User: A loop tyrosine is the only aromatic residue on one mostly helical patch of CbiX, a cobalamin biosynthesis protein from Motilimonas. What suits a minibinder there?

Target: MKALLIAAHGSRNALANEELVNMTRAMVDESMLSQYDEVKAAFLELAQPSIEIAIAELIANGCHELVVLPYFLNSGVHVKKDIPGIIEKVETAYPELNIRLLTHIGASSEMKRLISDTAR

Starting binder: SEEEKREGAKQAKFNINLLIIVILILEAMIKKAANAKTEEEREKALSPESLKKLKKGFIKSMYQLLRALSIALGGKSFSGEQAALDKLAQ

In silico complex, binder last:
């Protein structure tokens, strides 16, 4: 089973967290992420599920390949240390899980085009 | 040295957090098994194979934690530690 985890910071504003969850669900429903058997949003803080719990649940569901996308605009300590640290621990705890950590979404080569299109 | 003790403490924190992840994975498997509607589903959720995969991570983390704590407290690593790790990795 191949899964995508969209990893965000989390917010005390539940509506902000729900926006990410709803967008993720909409992309799945529109078959935009069909290469993945499962897609989950998860949070570092202030929202459920936590990144660790989401990964544990995917493992329990039979995940063998996990792709992690940090849902951050900029490189900060969360992108540079916190998320990689969680990945390192998961890889050590369950070495049969193949984890690929992507560059955060804000560093995408498409970001300049997205900004230009949105600001139109 | 004090630098070695600080590095041991950092390694101990890493291994404690690693053990936490092992426990979270086990808890998720138990929860799936508790919610299983058939014996086949329950056995898949808590199979001997799945538990064996977690065992390697747990044992390695526990030994590394004890080693890191010994270093952090100015002690020596446990005798035979490397040989024990090699056996458990098989």
């Amino acid at each position: 089973m191949k899964a995508l985890l969209i990893a965000a910071h989390g917010s005390r504003n539940a509506l902000a967290n729900e926006e990410l969850v709803n967008m993720t669900r909409a992309m799945v429903d529109e078959s935009m992420l069909s290469q993945y058997d499962e897609v989950k949003a998860a949070f570092l803080e202030l929202a459920q599920p936590s990144i660790e719990i989401a990964i544990a649940e995917l493992i329990a569901n039979g995940c063998h390949e996990l792709v992690v996308l940090p849902y951050f605009l900029n490189s900060g300590v969360h992108v540079k240390k916190d998320i990689p640290g969680i990945i390192e621990k998961v890889e050590t705890a369950y070495p049969e899980l193949n984890i690929r950590l992507l560059t955060h979404i804000g560093a995408s080569s498409e970001m300049k085009r997205l900004i230009s299109d949105t600001a139109r | 040295s004090e630098e070695e003790k600080r590095e041991g403490a950092k390694q101990a924190k890493f291994n404690i957090n690693l053990l936490i992840i092992v426990i979270l994975i086990l808890e998720a498997m138990i929860k799936k098994a508790a919610n299983a509607k058939t014996e086949e589903e329950r056995e898949k959720a808590l199979s001997p194979e799945s538990l064996k995969k977690l065992k390697k991570g747990f044992i390695k983390s526990m030994y590394q934690l004890l080693r890191a704590l010994s270093i952090a407290l100015g002690g020596k690593s446990f005798s035979g530690e490397q040989a024990a790790l090699d056996k458990l990795a098989q």

Model: Every structure and binding outcome here comes from computation rather than measurement. The starting binder, our first running best, has no reliably predicted position on the target.

User: Quick check on tyrosine in place of both binder Asn17 and Leu54: gain, loss, or wash?

Model: A predicted loss. These positions lie on helices 1 and 3, but neither design docks convincingly, so contacts cannot explain it.

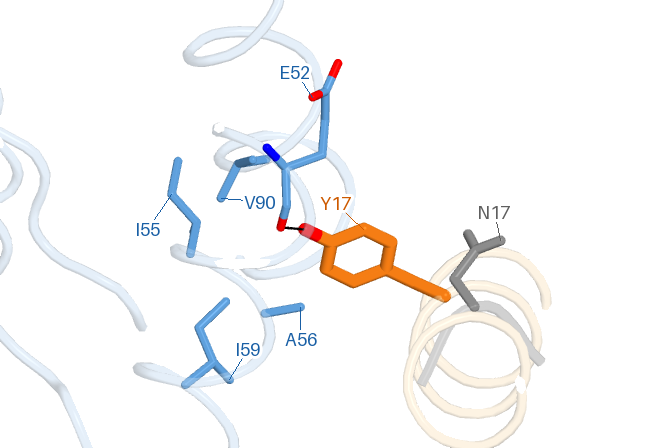
Tyrosine (orange) in place of Asn17 (gray), with the old binder overlaid on the new pose near target Glu52, Ala56 and Val90 (blue). Here and below, any dashes link polar atoms that lie close in one sampled model; the text follows the consensus of the predictions, so the two can differ.

User: Would glutamine in place of Phe14, with alanine in place of Leu18, bind less well than the running best?

Model: No, it is predicted to bind far better and becomes the running best. Helix 1 now settles with Ala18 against target Thr92, while Gln14 finds no stable partner. This mutant alone cannot separate the two replacements.

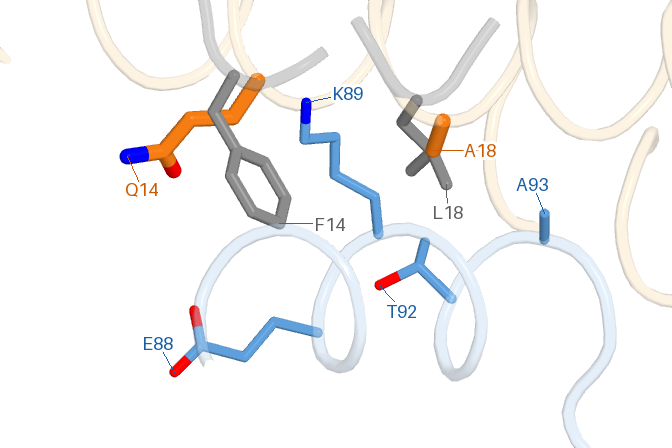
Alanine in place of Leu18 and glutamine in place of Phe14, near target Glu88, Lys89, Thr92 and Ala93.

User: Is phenylalanine in place of Val22, with isoleucine in place of Ser50, harmful or helpful?

Model: Very harmful, by prediction. Position 22 still meets target Ala93, while position 50 goes from grazing target Tyr94 to resting on Ala60. Binder Lys32 loses its hydrogen bond to that alanine's backbone, so the added bulk may displace the helices.

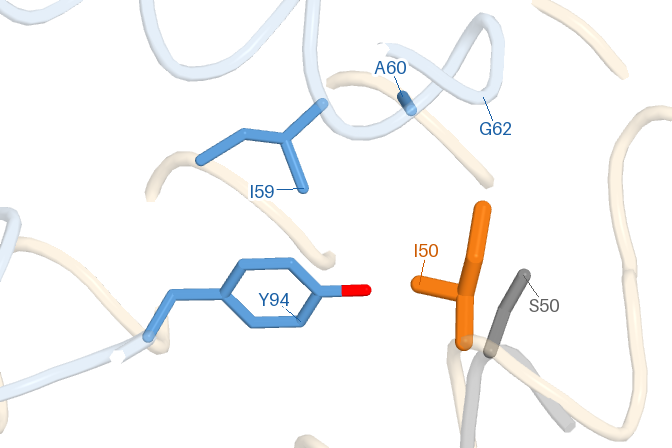
Isoleucine in place of Ser50, near target Ile59, Ala60 and Tyr94.

User: What happens with valine in place of Asn15 and arginine in place of Ile21?

Model: Predicted binding gets much weaker, and the pose becomes uncertain. Asn15 only brushes target Thr92, whereas Ile21 nestles among target Glu52, Lys89, Val90 and Ala93. Burying a charge there is the likelier problem, though neither replacement is isolated.

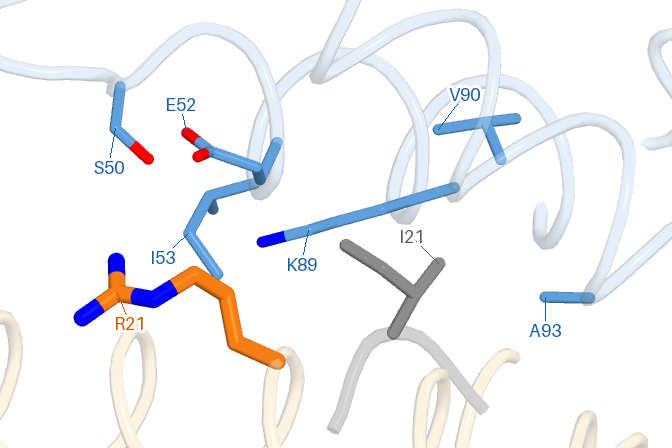
Arginine in place of Ile21, near target Glu52, Lys89, Val90 and Ala93.

User: Does tyrosine in place of Asn17, with phenylalanine in place of Lys32, damage the interface?

Model: Yes, predicted binding suffers badly, leaving no dependable pose. Asn17 lies against target Lys89, and Lys32 hydrogen-bonds to target Asn61 and the Ala60 backbone. Phenylalanine cannot make those bonds, although the tyrosine may also contribute.

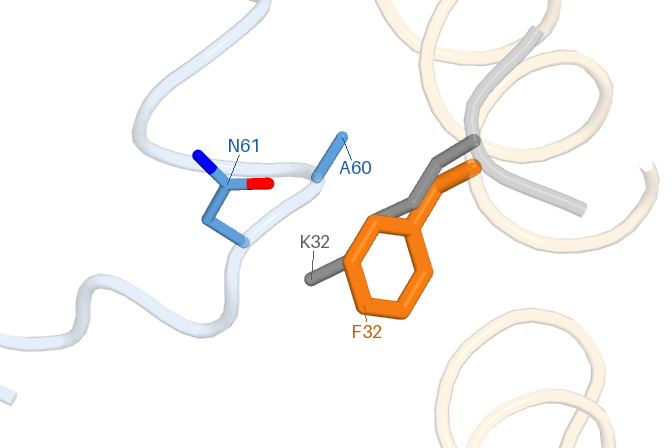
Phenylalanine in place of Lys32, near target Ala60 and Asn61.

User: Is the mutant with tyrosine in place of Ile25 worse than the running best?

Model: Yes, far worse in the prediction. Ile25, on helix 1, fits against target Ala56, Ile59 and Tyr94, and the mutant has no reliable placement. That hydrophobic patch probably cannot accommodate a larger ring with a polar tip.

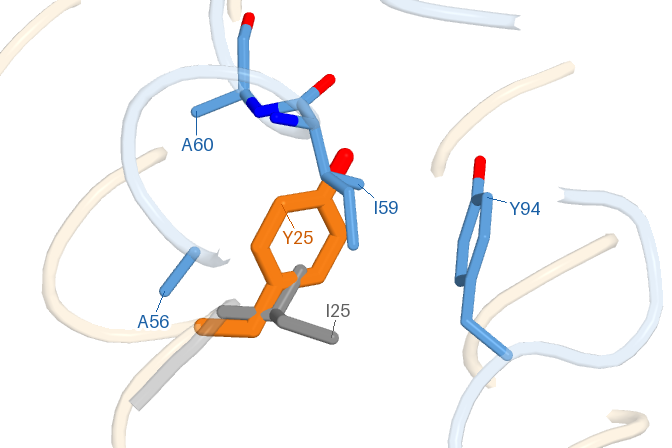
Tyrosine in place of Ile25, overlaid on the earlier pose near target Ala56, Ile59 and Tyr94.

User: Phenylalanine in place of Gln14: gain, loss, or wash?

Model: A large predicted gain, and the new running best. Where glutamine has no lasting contact, the ring lies across target Glu88, Lys89 and Thr92, plausibly covering their nonpolar parts. Binder Lys60 also reaches Thr92. Only Ala18 now differs from the start, so it accounts for the advantage over that design.

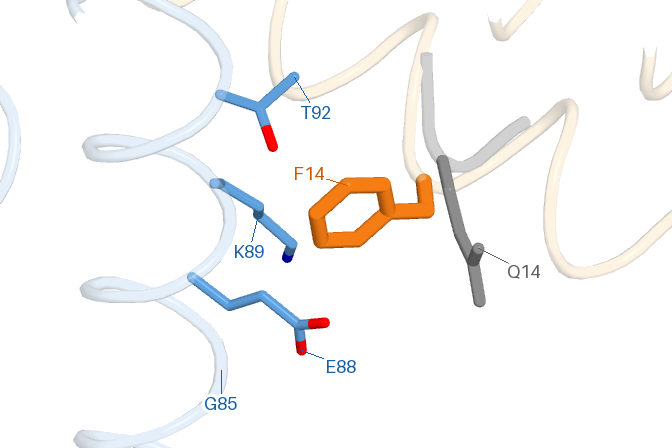
Phenylalanine in place of Gln14, near target Glu88, Lys89 and Thr92.

User: Would glutamate in place of Asn17, with arginine in place of binder Lys52, bind less well?

Model: No, it is expected to bind better, and both carry forward. Glu17 keeps asparagine's contact with target Lys89 and adds a salt bridge, while binder position 52 stays unengaged. The charge pairing plausibly explains the gain, though it is not isolated. Binder Glu49 also comes near the like-charged target Glu96.

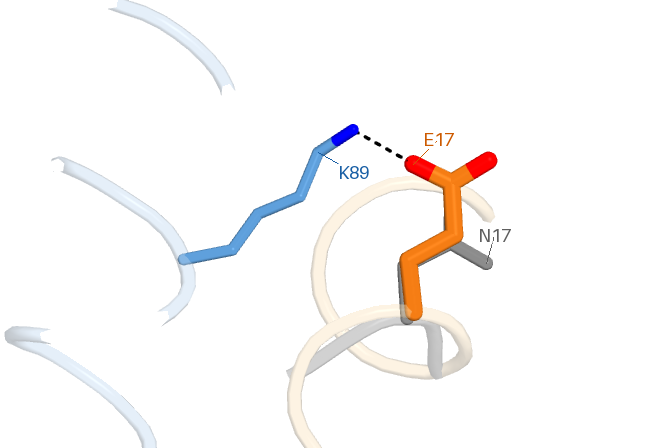
Glutamate in place of Asn17, near target Lys89.

User: Is alanine in place of Asn15, with glycine in place of Ala68, harmful or helpful?

Model: Neither; it is predicted to be roughly neutral, so the running best stands. Position 15 gives up only a faint touch on target Thr92, and position 68, on helix 3, has no consistent target contact either way.

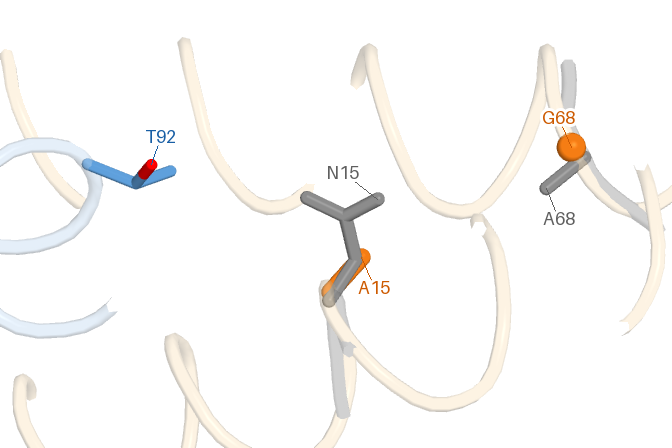
Alanine in place of Asn15 and glycine in place of Ala68, with target Thr92.

User: What happens if we go with arginine in place of Phe14?

Model: Modelled binding gets weaker. Arginine merely skims target Lys89, giving up the ring's packing there and on Glu88 and Thr92. Binder Leu24 also leaves target Glu52 and Ile53. A flat hydrophobic group seems to suit this surface better than a flexible polar one.

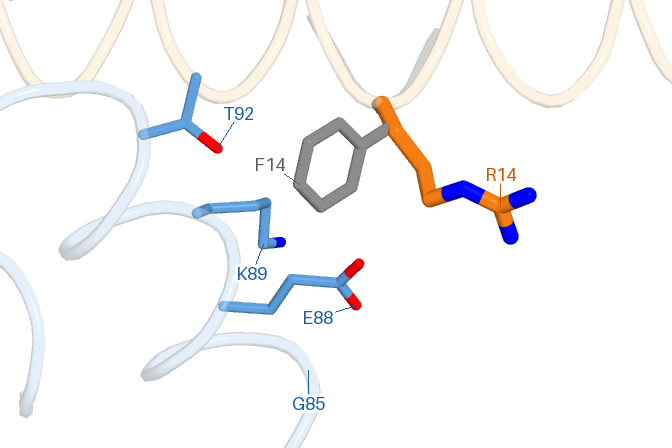
Arginine in place of Phe14, near target Glu88, Lys89 and Thr92.

User: Can you tell me whether glycine in place of Ala28 damages the interface?

Model: Binding is predicted to hold, with the running best unchanged. Alanine, on helix 1, rests on target Ala56 and Glu57, while glycine just grazes Ala60. Binder Leu24's packing and Lys32's bond to target Asn61 also disappear, apparently at little cost.

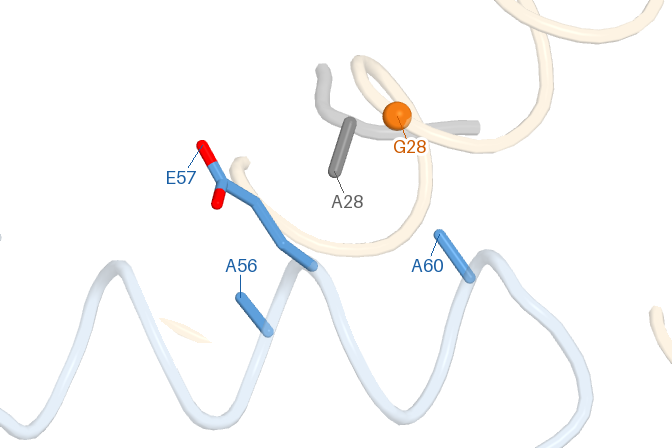
Glycine in place of Ala28, near target Ala56, Glu57 and Ala60.

User: Is valine in place of Gln64, with glycine in place of Ala68, worse than the running best?

Model: Yes, it is computed to be worse. Binder positions 64 and 60 both lose touch with target Thr92, although Lys32 gains packing on target Asn61. Gly68 is tolerated alongside Ala15, which points to valine or the combination, perhaps because both residues favor helices poorly.

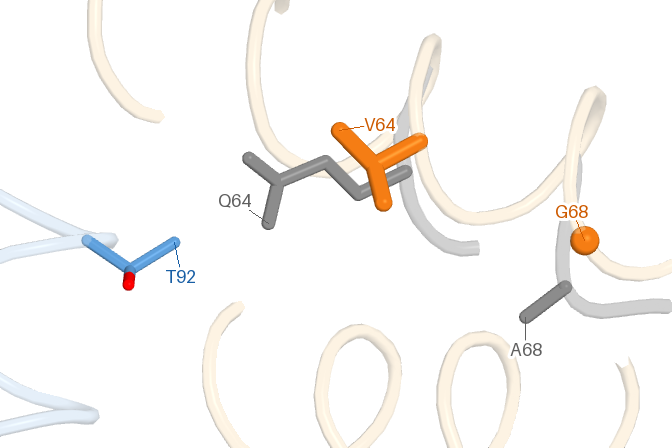
Valine in place of Gln64 and glycine in place of Ala68, with target Thr92.

User: Glutamate in place of Ala28: gain, loss, or wash?

Model: A predicted wash, so alanine stays. Glutamate keeps the contacts with target Ala56 and Glu57 despite sharing the latter's charge, while binder Leu24 slips off target Glu52. Solvent exposure may soften the repulsion.

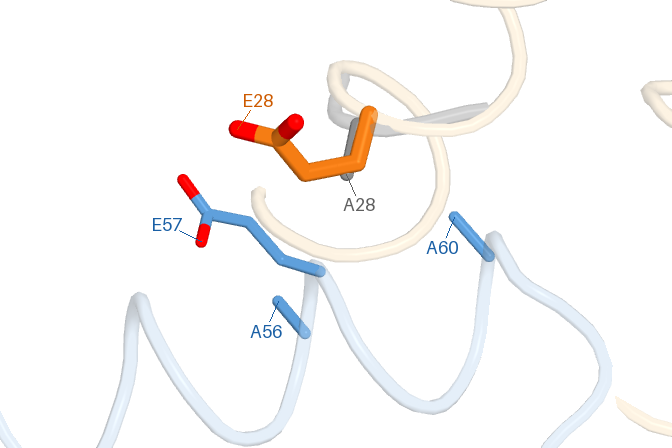
Glutamate in place of Ala28, near target Ala56, Glu57 and Ala60.

User: Would tyrosine in place of Ala28, with phenylalanine in place of Leu54, bind less well?

Model: Yes, less well by prediction. Tyr28 adds contacts with target Ile53 and Ala60, but binder Leu24 loses its packing, and Phe54 scarcely reaches target Tyr94, which leucine sits against. Either replacement could be responsible.

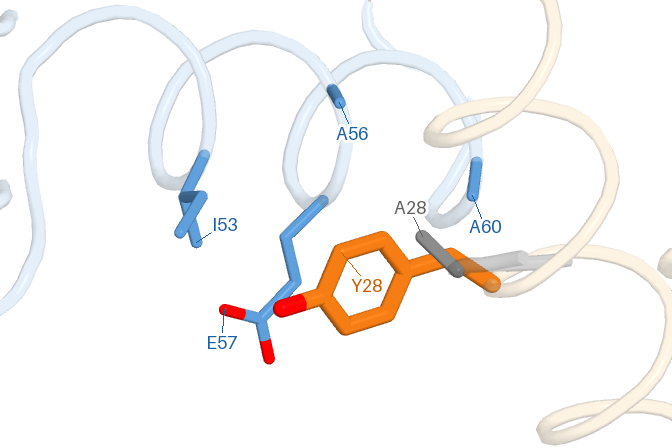
Tyrosine in place of Ala28, near target Ile53, Ala56, Glu57 and Ala60.

User: Is valine in place of Ala28, with tyrosine in place of Leu54, harmful or helpful?

Model: Very harmful to predicted binding. Val28 keeps alanine's contacts and adds target Ala60, but Tyr54 hardly meets target Tyr94. Since position 28 tolerates glycine and glutamate, suspicion falls on the ring at 54, without clearing valine.

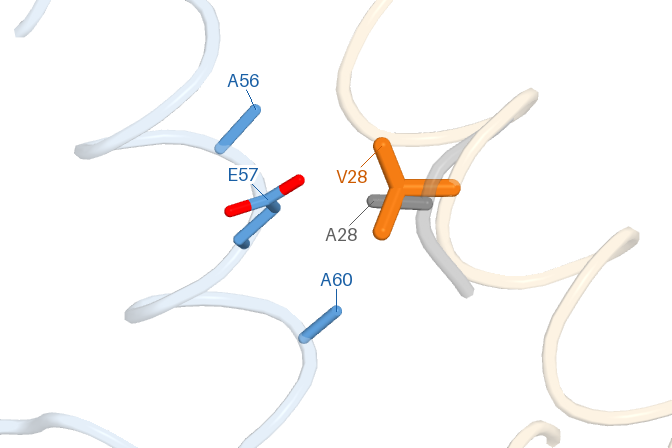
Valine in place of Ala28, near target Ala56, Glu57 and Ala60.

User: What happens with leucine in place of Ala18?

Model: Predicted binding gets far weaker. Leucine reaches target Lys89 and Ala93 as well as Thr92, but binder Phe14, Ile21 and Ile25 lose target Thr92, Ala93 and Tyr94, respectively. The larger side chain seems to prop the helix away from the surface.

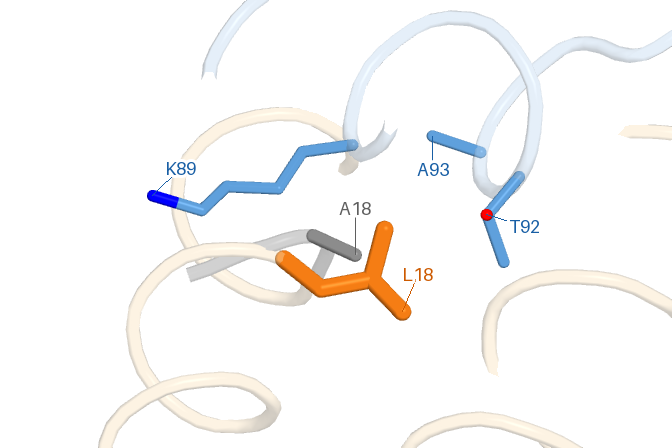
Leucine in place of Ala18, near target Lys89, Thr92 and Ala93.

User: Which design comes out best overall?

Model: The mutant carrying Glu17, Ala18 and Arg52, which has a confident modelled interface and is predicted to bind far better than the start.

Its sequence: SEEEKREGAKQAKFNIEALIIVILILEAMIKKAANAKTEEEREKALSPESLRKLKKGFIKSMYQLLRALSIALGGKSFSGEQAALDKLAQ

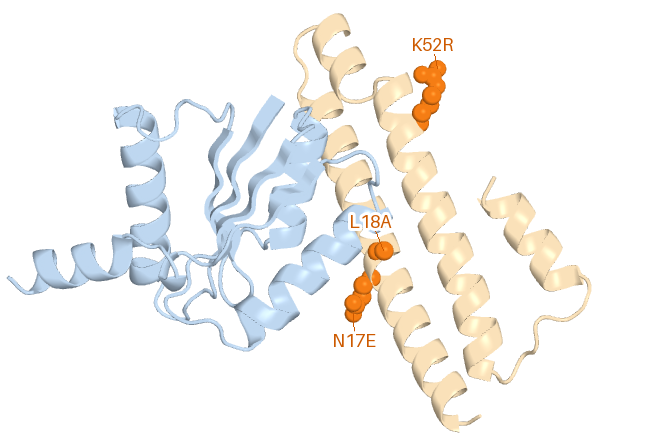
The whole final complex, with the target pale blue, the binder pale orange and side chains that differ from the start as orange spheres.

User: So what does this target want from a binder?

Model: The predictions favor a closely seated helix 1, with a small alanine at 18 against target Thr92 and phenylalanine at 14 across target Glu88, Lys89 and Thr92. Isoleucines at 21 and 25 cover the hydrophobic patch around target Val90, Ile59 and Tyr94. Evidence for position 21 comes from paired replacements, as does support for glutamate at 17 beside target Lys89, lysine at 32 near target Asn61, and leucine at 54 on target Tyr94.

Binder positions 15, 28 and 68 look more forgiving. The predictions disfavor leucine's bulk at 18, tyrosine at 25 and flexible polar residues at 14, and, less certainly, a charge at 21 or an aromatic ring at 54.